Mutational analysis of a nanobody designed against acylphosphatase

The target is acylphosphatase from Aerococcus, with the sequence: MKTYRLNVIGRVQGVGYRNSTTFIGEKMGLAGSARNLEDGSVEVIVQASEDQLNDFIRALKDQHTNPFARVDGVQLMETFESEKMTKFTAIY

The starting nanobody, numbered sequentially along its chain, is: QVQLVESGGGLVQAGGSLRLSCAASGFTEIPIFMAWYRQAPGKEREWVAAIFISDGTTKYADSVKGRFTISRDNAKNTVYLQMNSLKPEDTAVYYCYVDSARLYWGQGTQVTVSA

Backbone model:
Amino acid sequence: MKTYRLNVIGRVQGVGYRNSTTFIGEKMGLAGSARNLEDGSVEVIVQASEDQLNDFIRALKDQHTNPFARVDGVQLMETFESEKMTKFTAIY
Amino acid sequence: QVQLVESGGGLVQAGGSLRLSCAASGFTEIPIFMAWYRQAPGKEREWVAAIFISDGTTKYADSVKGRFTISRDNAKNTVYLQMNSLKPEDTAVYYCYVDSARLYWGQGTQVTVSA
Repeated sequence: MKTYRLNVIGRVQGVGYRNSTTFIGEKMGLAGSARNLEDGSVEVIVQASEDQLNDFIRALKDQHTNPFARVDGVQLMETFESEKMTKFTAIY
Repeated sequence: QVQLVESGGGLVQAGGSLRLSCAASGFTEIPIFMAWYRQAPGKEREWVAAIFISDGTTKYADSVKGRFTISRDNAKNTVYLQMNSLKPEDTAVYYCYVDSARLYWGQGTQVTVSA
């Protein structure tokens, strides 16, 4: 299953952003995960087509999604094949 | 079990007021924020008012600033949305949202503003 690892930069920790990411993923019918990293960013794993990935990234940056988050950037860190995931989950 | 119970929606003439209530129960952790979102037919669900729990900071979408007020009753864990000077464009289903260890949505309450 084609899988993307994204790094979300900004004020994205302590503001409910992982939950916002799960809402977006489930709304789009995508599987993946969101996890806080020690450097203050959020790691997002998503299984998607290229077109779905573009729409997903657009939604990650949308100000209407989370009133307290500020997304300064989304970086594609890795593309790889992995086992099919079935849910979009926040990891703590 | 977490439950969000919304009330206060209805039909109102333009220029009128409504007050929405959301009673939240069953939480084992303190929420990060509580909010009201709305969704008009054919549109994306969007936040309109939010309150950050740790410091009480409020935010409003530009379309509702000066007309809507979010408030919270700490003792009852209830959040309110006072909506004044309502416009037909405010017609939507309004959802209570709580962000905690997980996200929680209410079932929604319809607000209809007639010309």

Every structure and binding outcome described here is a prediction, and none comes from measurement.

1. Given the binder mutations Phe52 to Thr and Leu103 to Ile, the expected binding is greatly diminished. In the starting design, Phe52 in CDR2 rests against target Phe68, and Leu103 in CDR3 against the target's helical residues Asn19 and Phe23. The mutant cannot be placed reliably on the target, so its contacts are unknown, and neither mutation can be blamed alone. The starting design remains the current lead.

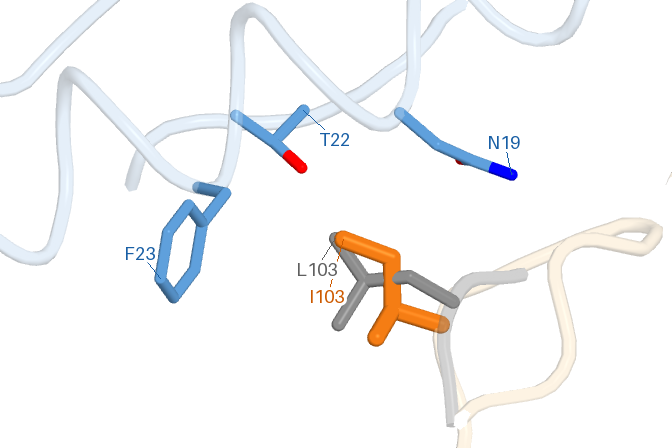
Binder Leu103 to Ile beside target Asn19, Thr22 and Phe23, with the old side chain gray, the new one orange and the target residues blue. These views use one predicted model apiece and draw its polar contacts as dashes; some don't hold up in repeat predictions, and the text doesn't count them.

2. Mutating Phe33 to Ser, Ala50 to Val and Ala101 to Asn is predicted to weaken binding severely. Binder Phe33 and Ala50 originally share the target's Pro67–Phe68 loop, with Phe33 also reaching Asn66, while the Ala101 backbone hydrogen-bonds to target Tyr92. No dependable bound arrangement emerges afterwards. Serine may leave the loop's nonpolar surface uncovered, although its effect is not isolated.

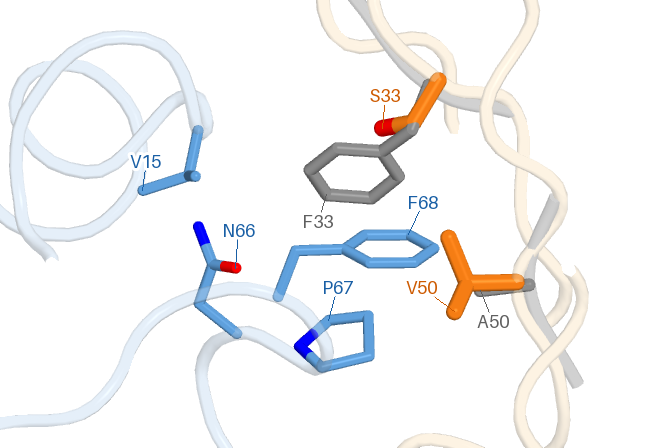
Binder Phe33 to Ser and Ala50 to Val, superimposed on the earlier design's pose, with target Val15, Asn66, Pro67 and Phe68.

3. Following mutation of Thr58 to Leu, predicted binding is greatly enhanced, and this design becomes the current lead. Neither residue at this CDR2 position keeps a consistent contact with the target. Binder Trp47 gains packing against target Asn66, which suggests an indirect effect, but the contacts do not explain so large a gain.

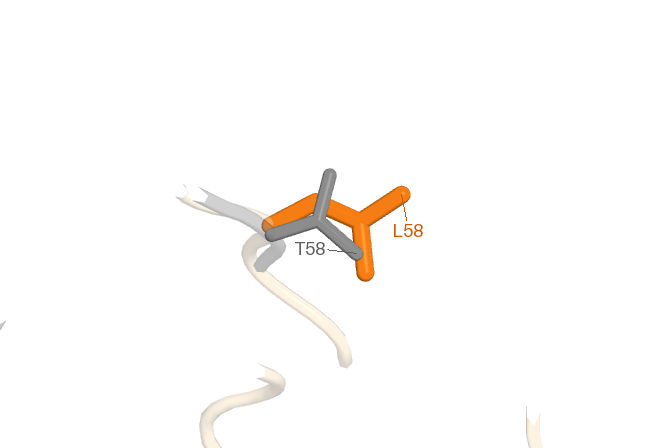
Binder Thr58 to Leu, with no target residue near enough to be drawn.

4. The design carrying Phe52 to Leu, Asp99 to Asn and Leu103 to Val is predicted to perform better than the current lead, and replaces it. Leu52 keeps target Phe68 but gives up Val15, and the shorter Val103 still meets target Asn19 and Phe23. Asn99 retains the hydrogen bond to target Asn19 and now lies against Gly16, bonding to its backbone, perhaps helped by an amide's ability to donate as well as accept. Elsewhere, binder Arg102 gains a salt bridge with target Glu26, binder Glu44 loses its bridge with target Lys27, and binder Tyr37 moves its hydrogen bond from the backbone of target Thr65 to that of His64. Credit belongs to the mutations as a set.

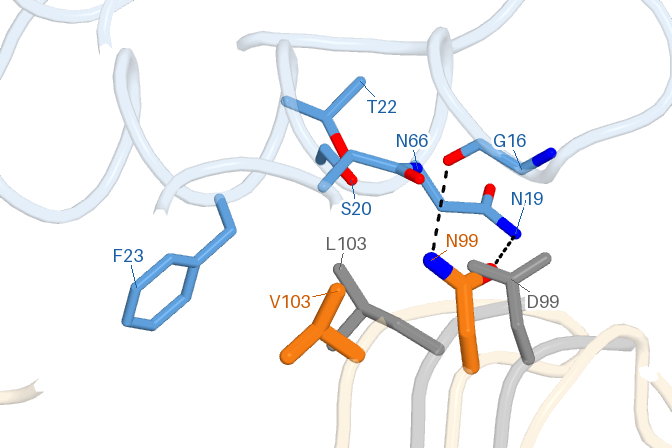
Binder Asp99 to Asn and Leu103 to Val, with target residues including Gly16, Asn19 and Phe23.

5. Given Ala50 to Leu and Thr57 to Asp, much weaker binding is expected. Both CDR2 positions still touch target Phe68, and Leu50 also keeps Pro67. However, binder Phe33 loses target Asn66 and Pro67, and binder Tyr37 loses its bond to target His64. The larger leucine may hold the target loop away from its other partners, though the new charge could also contribute.

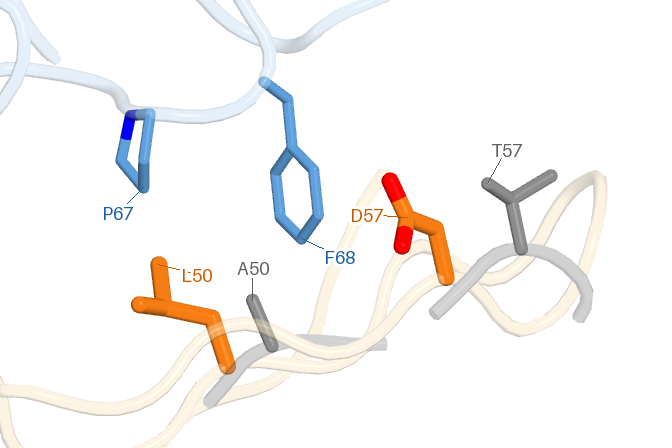
Binder Ala50 to Leu and Thr57 to Asp beside target Pro67 and Phe68.

6. Mutating Ile32 to Gly is predicted to weaken binding sharply. The CDR1 isoleucine lies against target Val15 and Gly16, whereas the glycine design has no reliably modelled position on the target. Glycine removes the hydrophobic side chain and makes the backbone more flexible, and either effect could account for the loss.

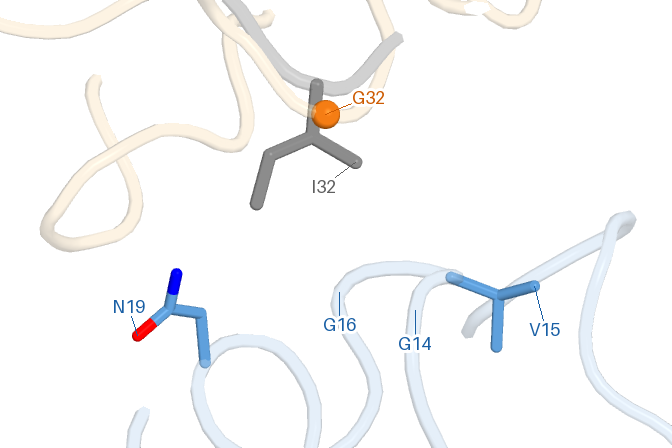
Binder Ile32 to Gly beside target Gly14, Val15, Gly16 and Asn19.

7. Following Ile51 to Leu and Ser100 to Arg, computed binding is reduced. Binder residue 51 only grazes target Phe68 in either form. Residue 100 bonds to target Asn19 through its own backbone, which arginine does too, and binder Asn99 gains a hydrogen bond to target Ser20. These contacts offer no explanation for the decline.

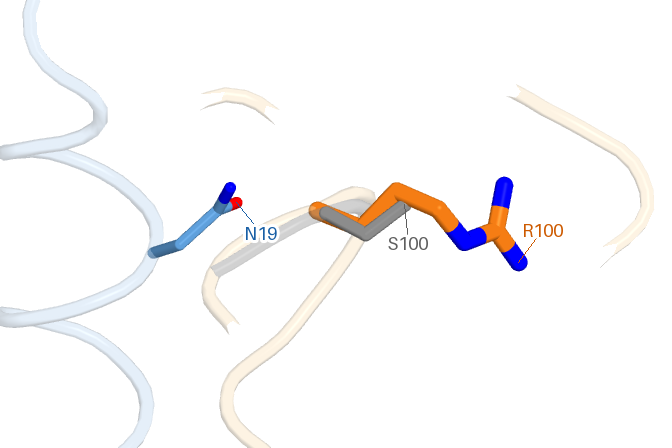
Binder Ser100 to Arg beside target Asn19.

8. With Lys59 to Leu and Asn99 to Tyr, the design is predicted to perform far worse than the current lead. Leu59 rests on target Pro67 and Phe68, but its side chain cannot reproduce lysine's hydrogen bond to the Pro67 backbone. Tyr99 spreads onto target Ser20 and Phe23 while giving up the hydrogen bond to Asn19. Binder Ile32, Glu46 and Trp47 lose contacts with target Val15, His64 and Gln63, respectively, so the bulky ring may gain its contacts at the expense of the wider fit.

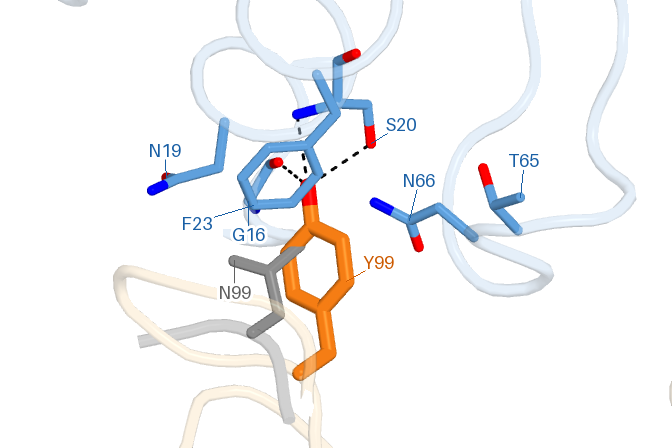
Binder Asn99 to Tyr, with target residues including Gly16, Asn19, Ser20 and Phe23.

9. Given Phe33 to Met and Asn99 to Ser, binding is expected to fall steeply. Met33 keeps target Pro67 and Phe68 but not Asn66, and Ser99 keeps the bond to target Asn19 but loses Gly16. Binder Tyr37 and Glu46 also disengage from target His64. Serine may be too short to link the target's glycine loop and helix, but its effect cannot be separated from methionine's.

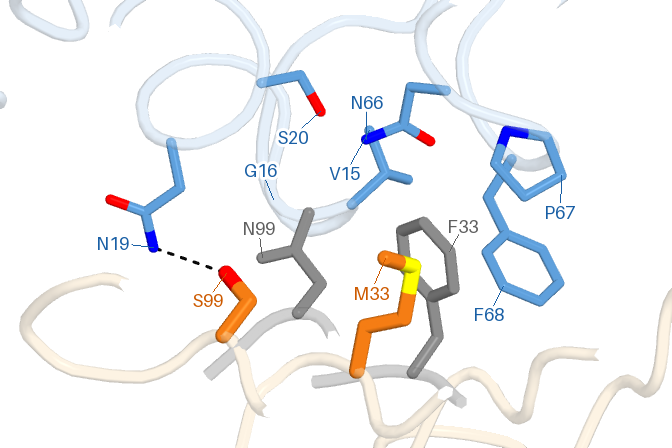
Binder Phe33 to Met and Asn99 to Ser, with target residues including Gly16, Asn19, Asn66, Pro67 and Phe68.

10. Mutating Ser100 to His, Ala101 to Thr and Val103 to Ile is predicted to weaken binding greatly. Locally, CDR3 appears intact: His100 and Ile103 preserve their predecessors' contacts, and the Thr101 backbone gains a bond to target Tyr92. The losses lie elsewhere, as binder Tyr37 and Glu46 release target His64 and binder Lys59 loses its bond to target Pro67. Added bulk in CDR3 may shift how the whole nanobody sits.

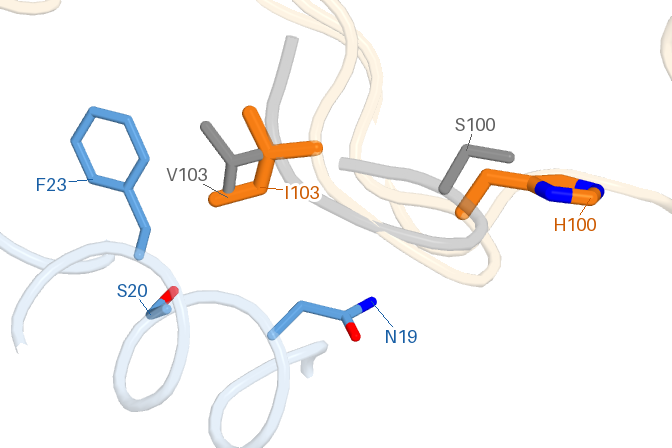
Binder Val103 to Ile and Ser100 to His beside target Asn19, Ser20 and Phe23.

11. Following Val103 to Ile alone, predicted binding is reduced. Isoleucine covers target Asn19 and Phe23 as valine does, yet binder Tyr37 and Glu46 again lose target His64, and binder Arg102 loses its salt bridge with target Glu26. Even one extra carbon here seems to disturb the fit. The milder decline suggests that the other mutations in design 10 add to that design's loss.

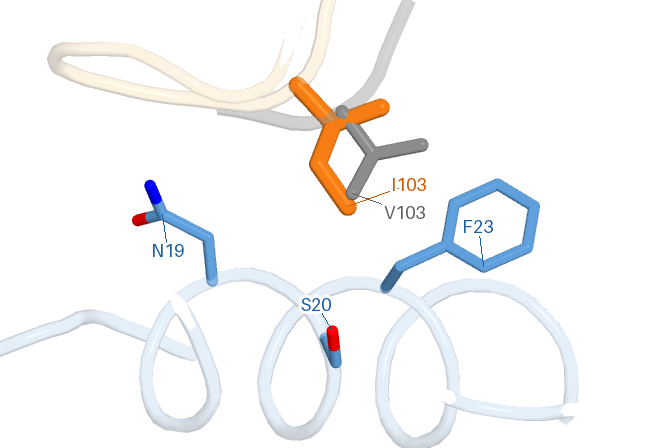
Binder Val103 to Ile beside target Asn19, Ser20 and Phe23.

12. The Ala50 to Met design is computed to perform far worse than the current lead. Methionine keeps alanine's contacts with target Pro67 and Phe68, but the pattern of design 5 recurs: binder Phe33 loses target Asn66 and Pro67, and binder Tyr37 loses target His64. With no accompanying mutation, this supports the inference that a large residue 50 displaces the target loop.

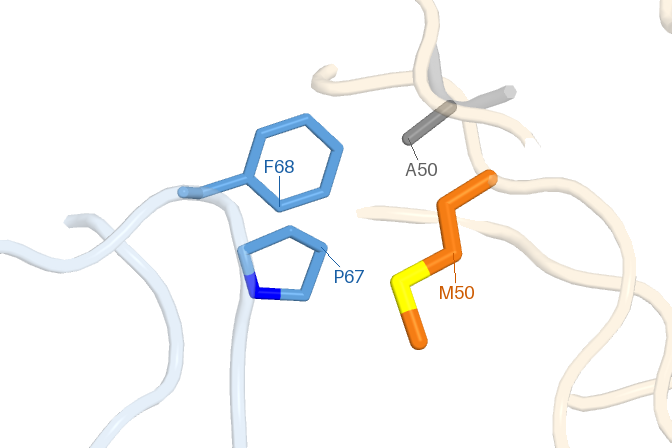
Binder Ala50 to Met beside target Pro67 and Phe68.

13. Given Ser100 to Ala, Arg102 to Lys and Val103 to Gln, the expected binding is much diminished. Ala100 retains the backbone bond to target Asn19, but Lys102, despite its positive charge, does not keep the bridge to target Glu26. Gln103 hydrogen-bonds to target Thr22 and the Asn19 backbone while leaving Phe23. These polar gains may be poor compensation for the lost bridge and nonpolar packing, especially as binder Tyr37 and Lys59 also lose their bonds to the target backbone.

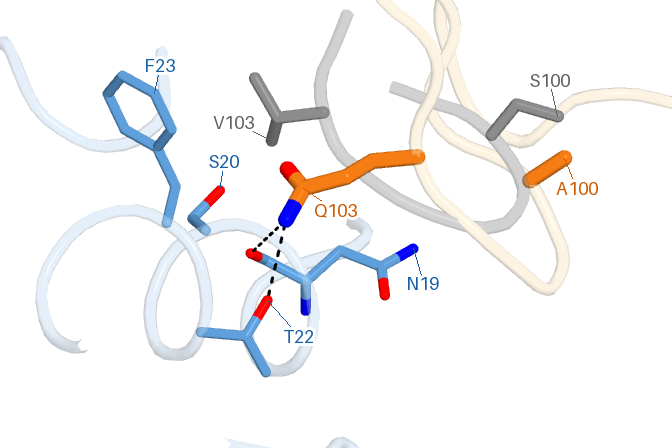
Binder Val103 to Gln and Ser100 to Ala beside target Asn19, Ser20, Thr22 and Phe23.

14. Mutating Ala50 to Val on its own is predicted to weaken binding severely. Valine still touches target Pro67 and Phe68, and no contact is lost elsewhere, so the contacts do not explain the result. Taken with leucine and methionine, it suggests that this position has little room beyond alanine's methyl group.

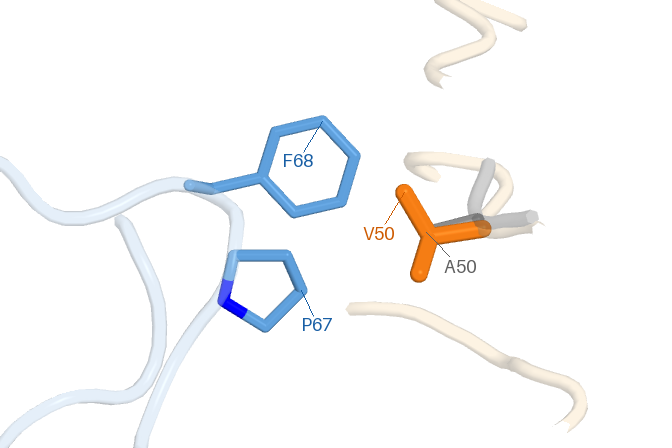
Binder Ala50 to Val beside target Pro67 and Phe68.

15. Following Phe33 to Leu and Ala101 to Thr, predicted binding is enhanced, and both mutations pass into the current lead. Leu33 keeps target Pro67 and Phe68 without reaching Asn66. Thr101 brushes target Asn19, as alanine does, and now also Tyr92. A compact, branched hydrophobic residue may suit the Pro67–Phe68 surface, but methionine touches the same residues in design 9, and neither mutation is tested alone, so the source of the gain is uncertain.

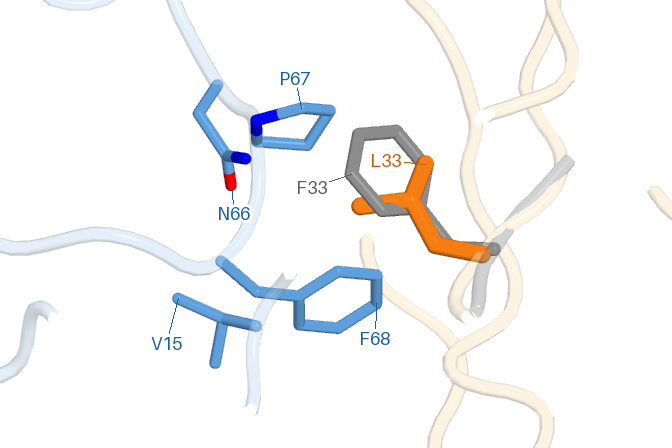
Binder Phe33 to Leu beside target Val15, Asn66, Pro67 and Phe68.

16. The design carrying Ile32 to Phe, Ser100 to Thr and Arg102 to Tyr is predicted to perform far worse than the current lead. Phe32 adds target Gly14 to isoleucine's contacts, and Thr100 keeps the backbone bond to target Asn19. Uncharged Tyr102 forfeits the bridge to target Glu26 and only skims Asn19. That loss is a plausible cause, although an aromatic ring at binder position 32 may also fit poorly.

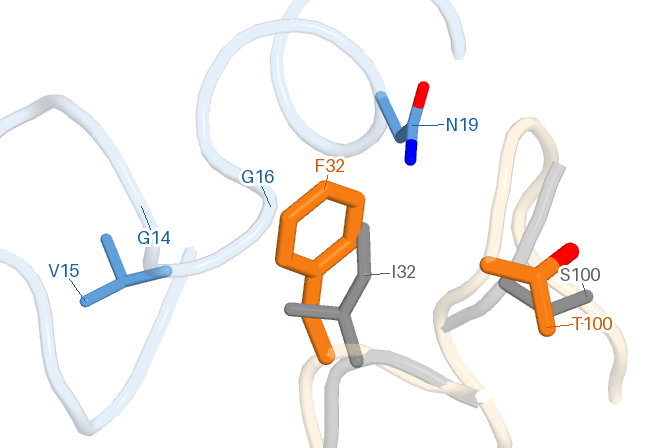
Binder Ile32 to Phe and Ser100 to Thr beside target Gly14, Val15, Gly16 and Asn19.

17. Given Ala35 to Leu, Leu52 to Gly and Lys59 to Tyr, far weaker binding is expected. In the current lead, Ala35 lightly touches target Pro67, Leu52 and Lys59 rest against target Phe68, and Lys59 bonds to the target's Pro67 backbone. The mutant yields no trustworthy model of the complex. Crowding near the proline, lost packing and the removal of lysine's amino group could each contribute.

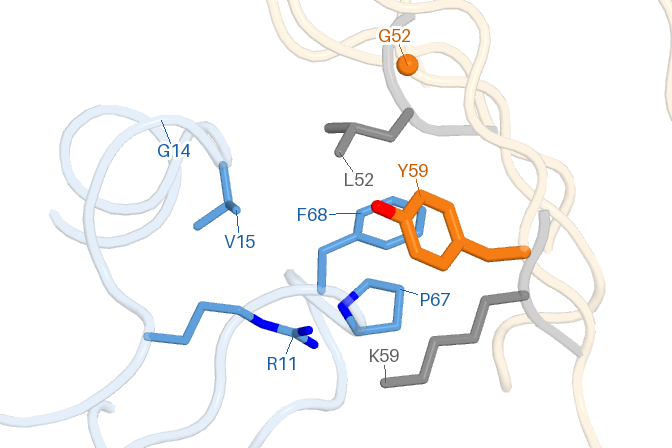
Binder Lys59 to Tyr and Leu52 to Gly, with target residues including Arg11, Val15, Pro67 and Phe68.

Design 15 is the best overall, with a confidently modelled interface and predicted binding far better than that of the starting nanobody. It carries Phe33 to Leu, Phe52 to Leu, Thr58 to Leu, Asp99 to Asn, Ala101 to Thr and Leu103 to Val.

Its sequence is: QVQLVESGGGLVQAGGSLRLSCAASGFTEIPILMAWYRQAPGKEREWVAAILISDGTLKYADSVKGRFTISRDNAKNTVYLQMNSLKPEDTAVYYCYVNSTRVYWGQGTQVTVSA

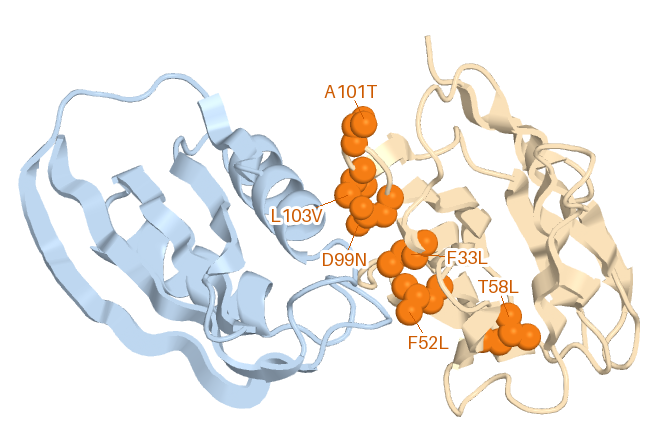
The final complex, with the target pale blue, the binder pale orange and the side chains that differ from the start as orange spheres.

Around the target's Pro67–Phe68 loop, the predictions favor a close-fitting, largely nonpolar binder surface: leucines at 33 and 52, a small alanine at 50, and Thr57 and Lys59 alongside, the lysine bonding to the loop backbone. Binder framework residues Tyr37, Glu46 and Trp47 hold the adjoining target segment around His64. Binder Leu58 is strongly favored despite having no steady contact.

Along the target's glycine loop and helix, the predictions favor a hydrophobic binder Ile32 against target Val15 and Gly16, and an amide, Asn99, linking target Gly16 and Asn19. The backbone of binder Ser100 also bonds to target Asn19, compact Val103 and aromatic Trp105 cover target Phe23, and Arg102 pairs with target Glu26. Several of these preferences rest on combined mutations, and the framework contacts are never varied.

The changes most clearly disfavored in the predictions are enlarging binder Ala50, removing the Ile32 side chain and extending Val103 to isoleucine. Designs that break the bond from binder Tyr37 to target His64, or the bridge from binder Arg102 to target Glu26, also consistently fare worse, so any new contact should be weighed against what it displaces elsewhere.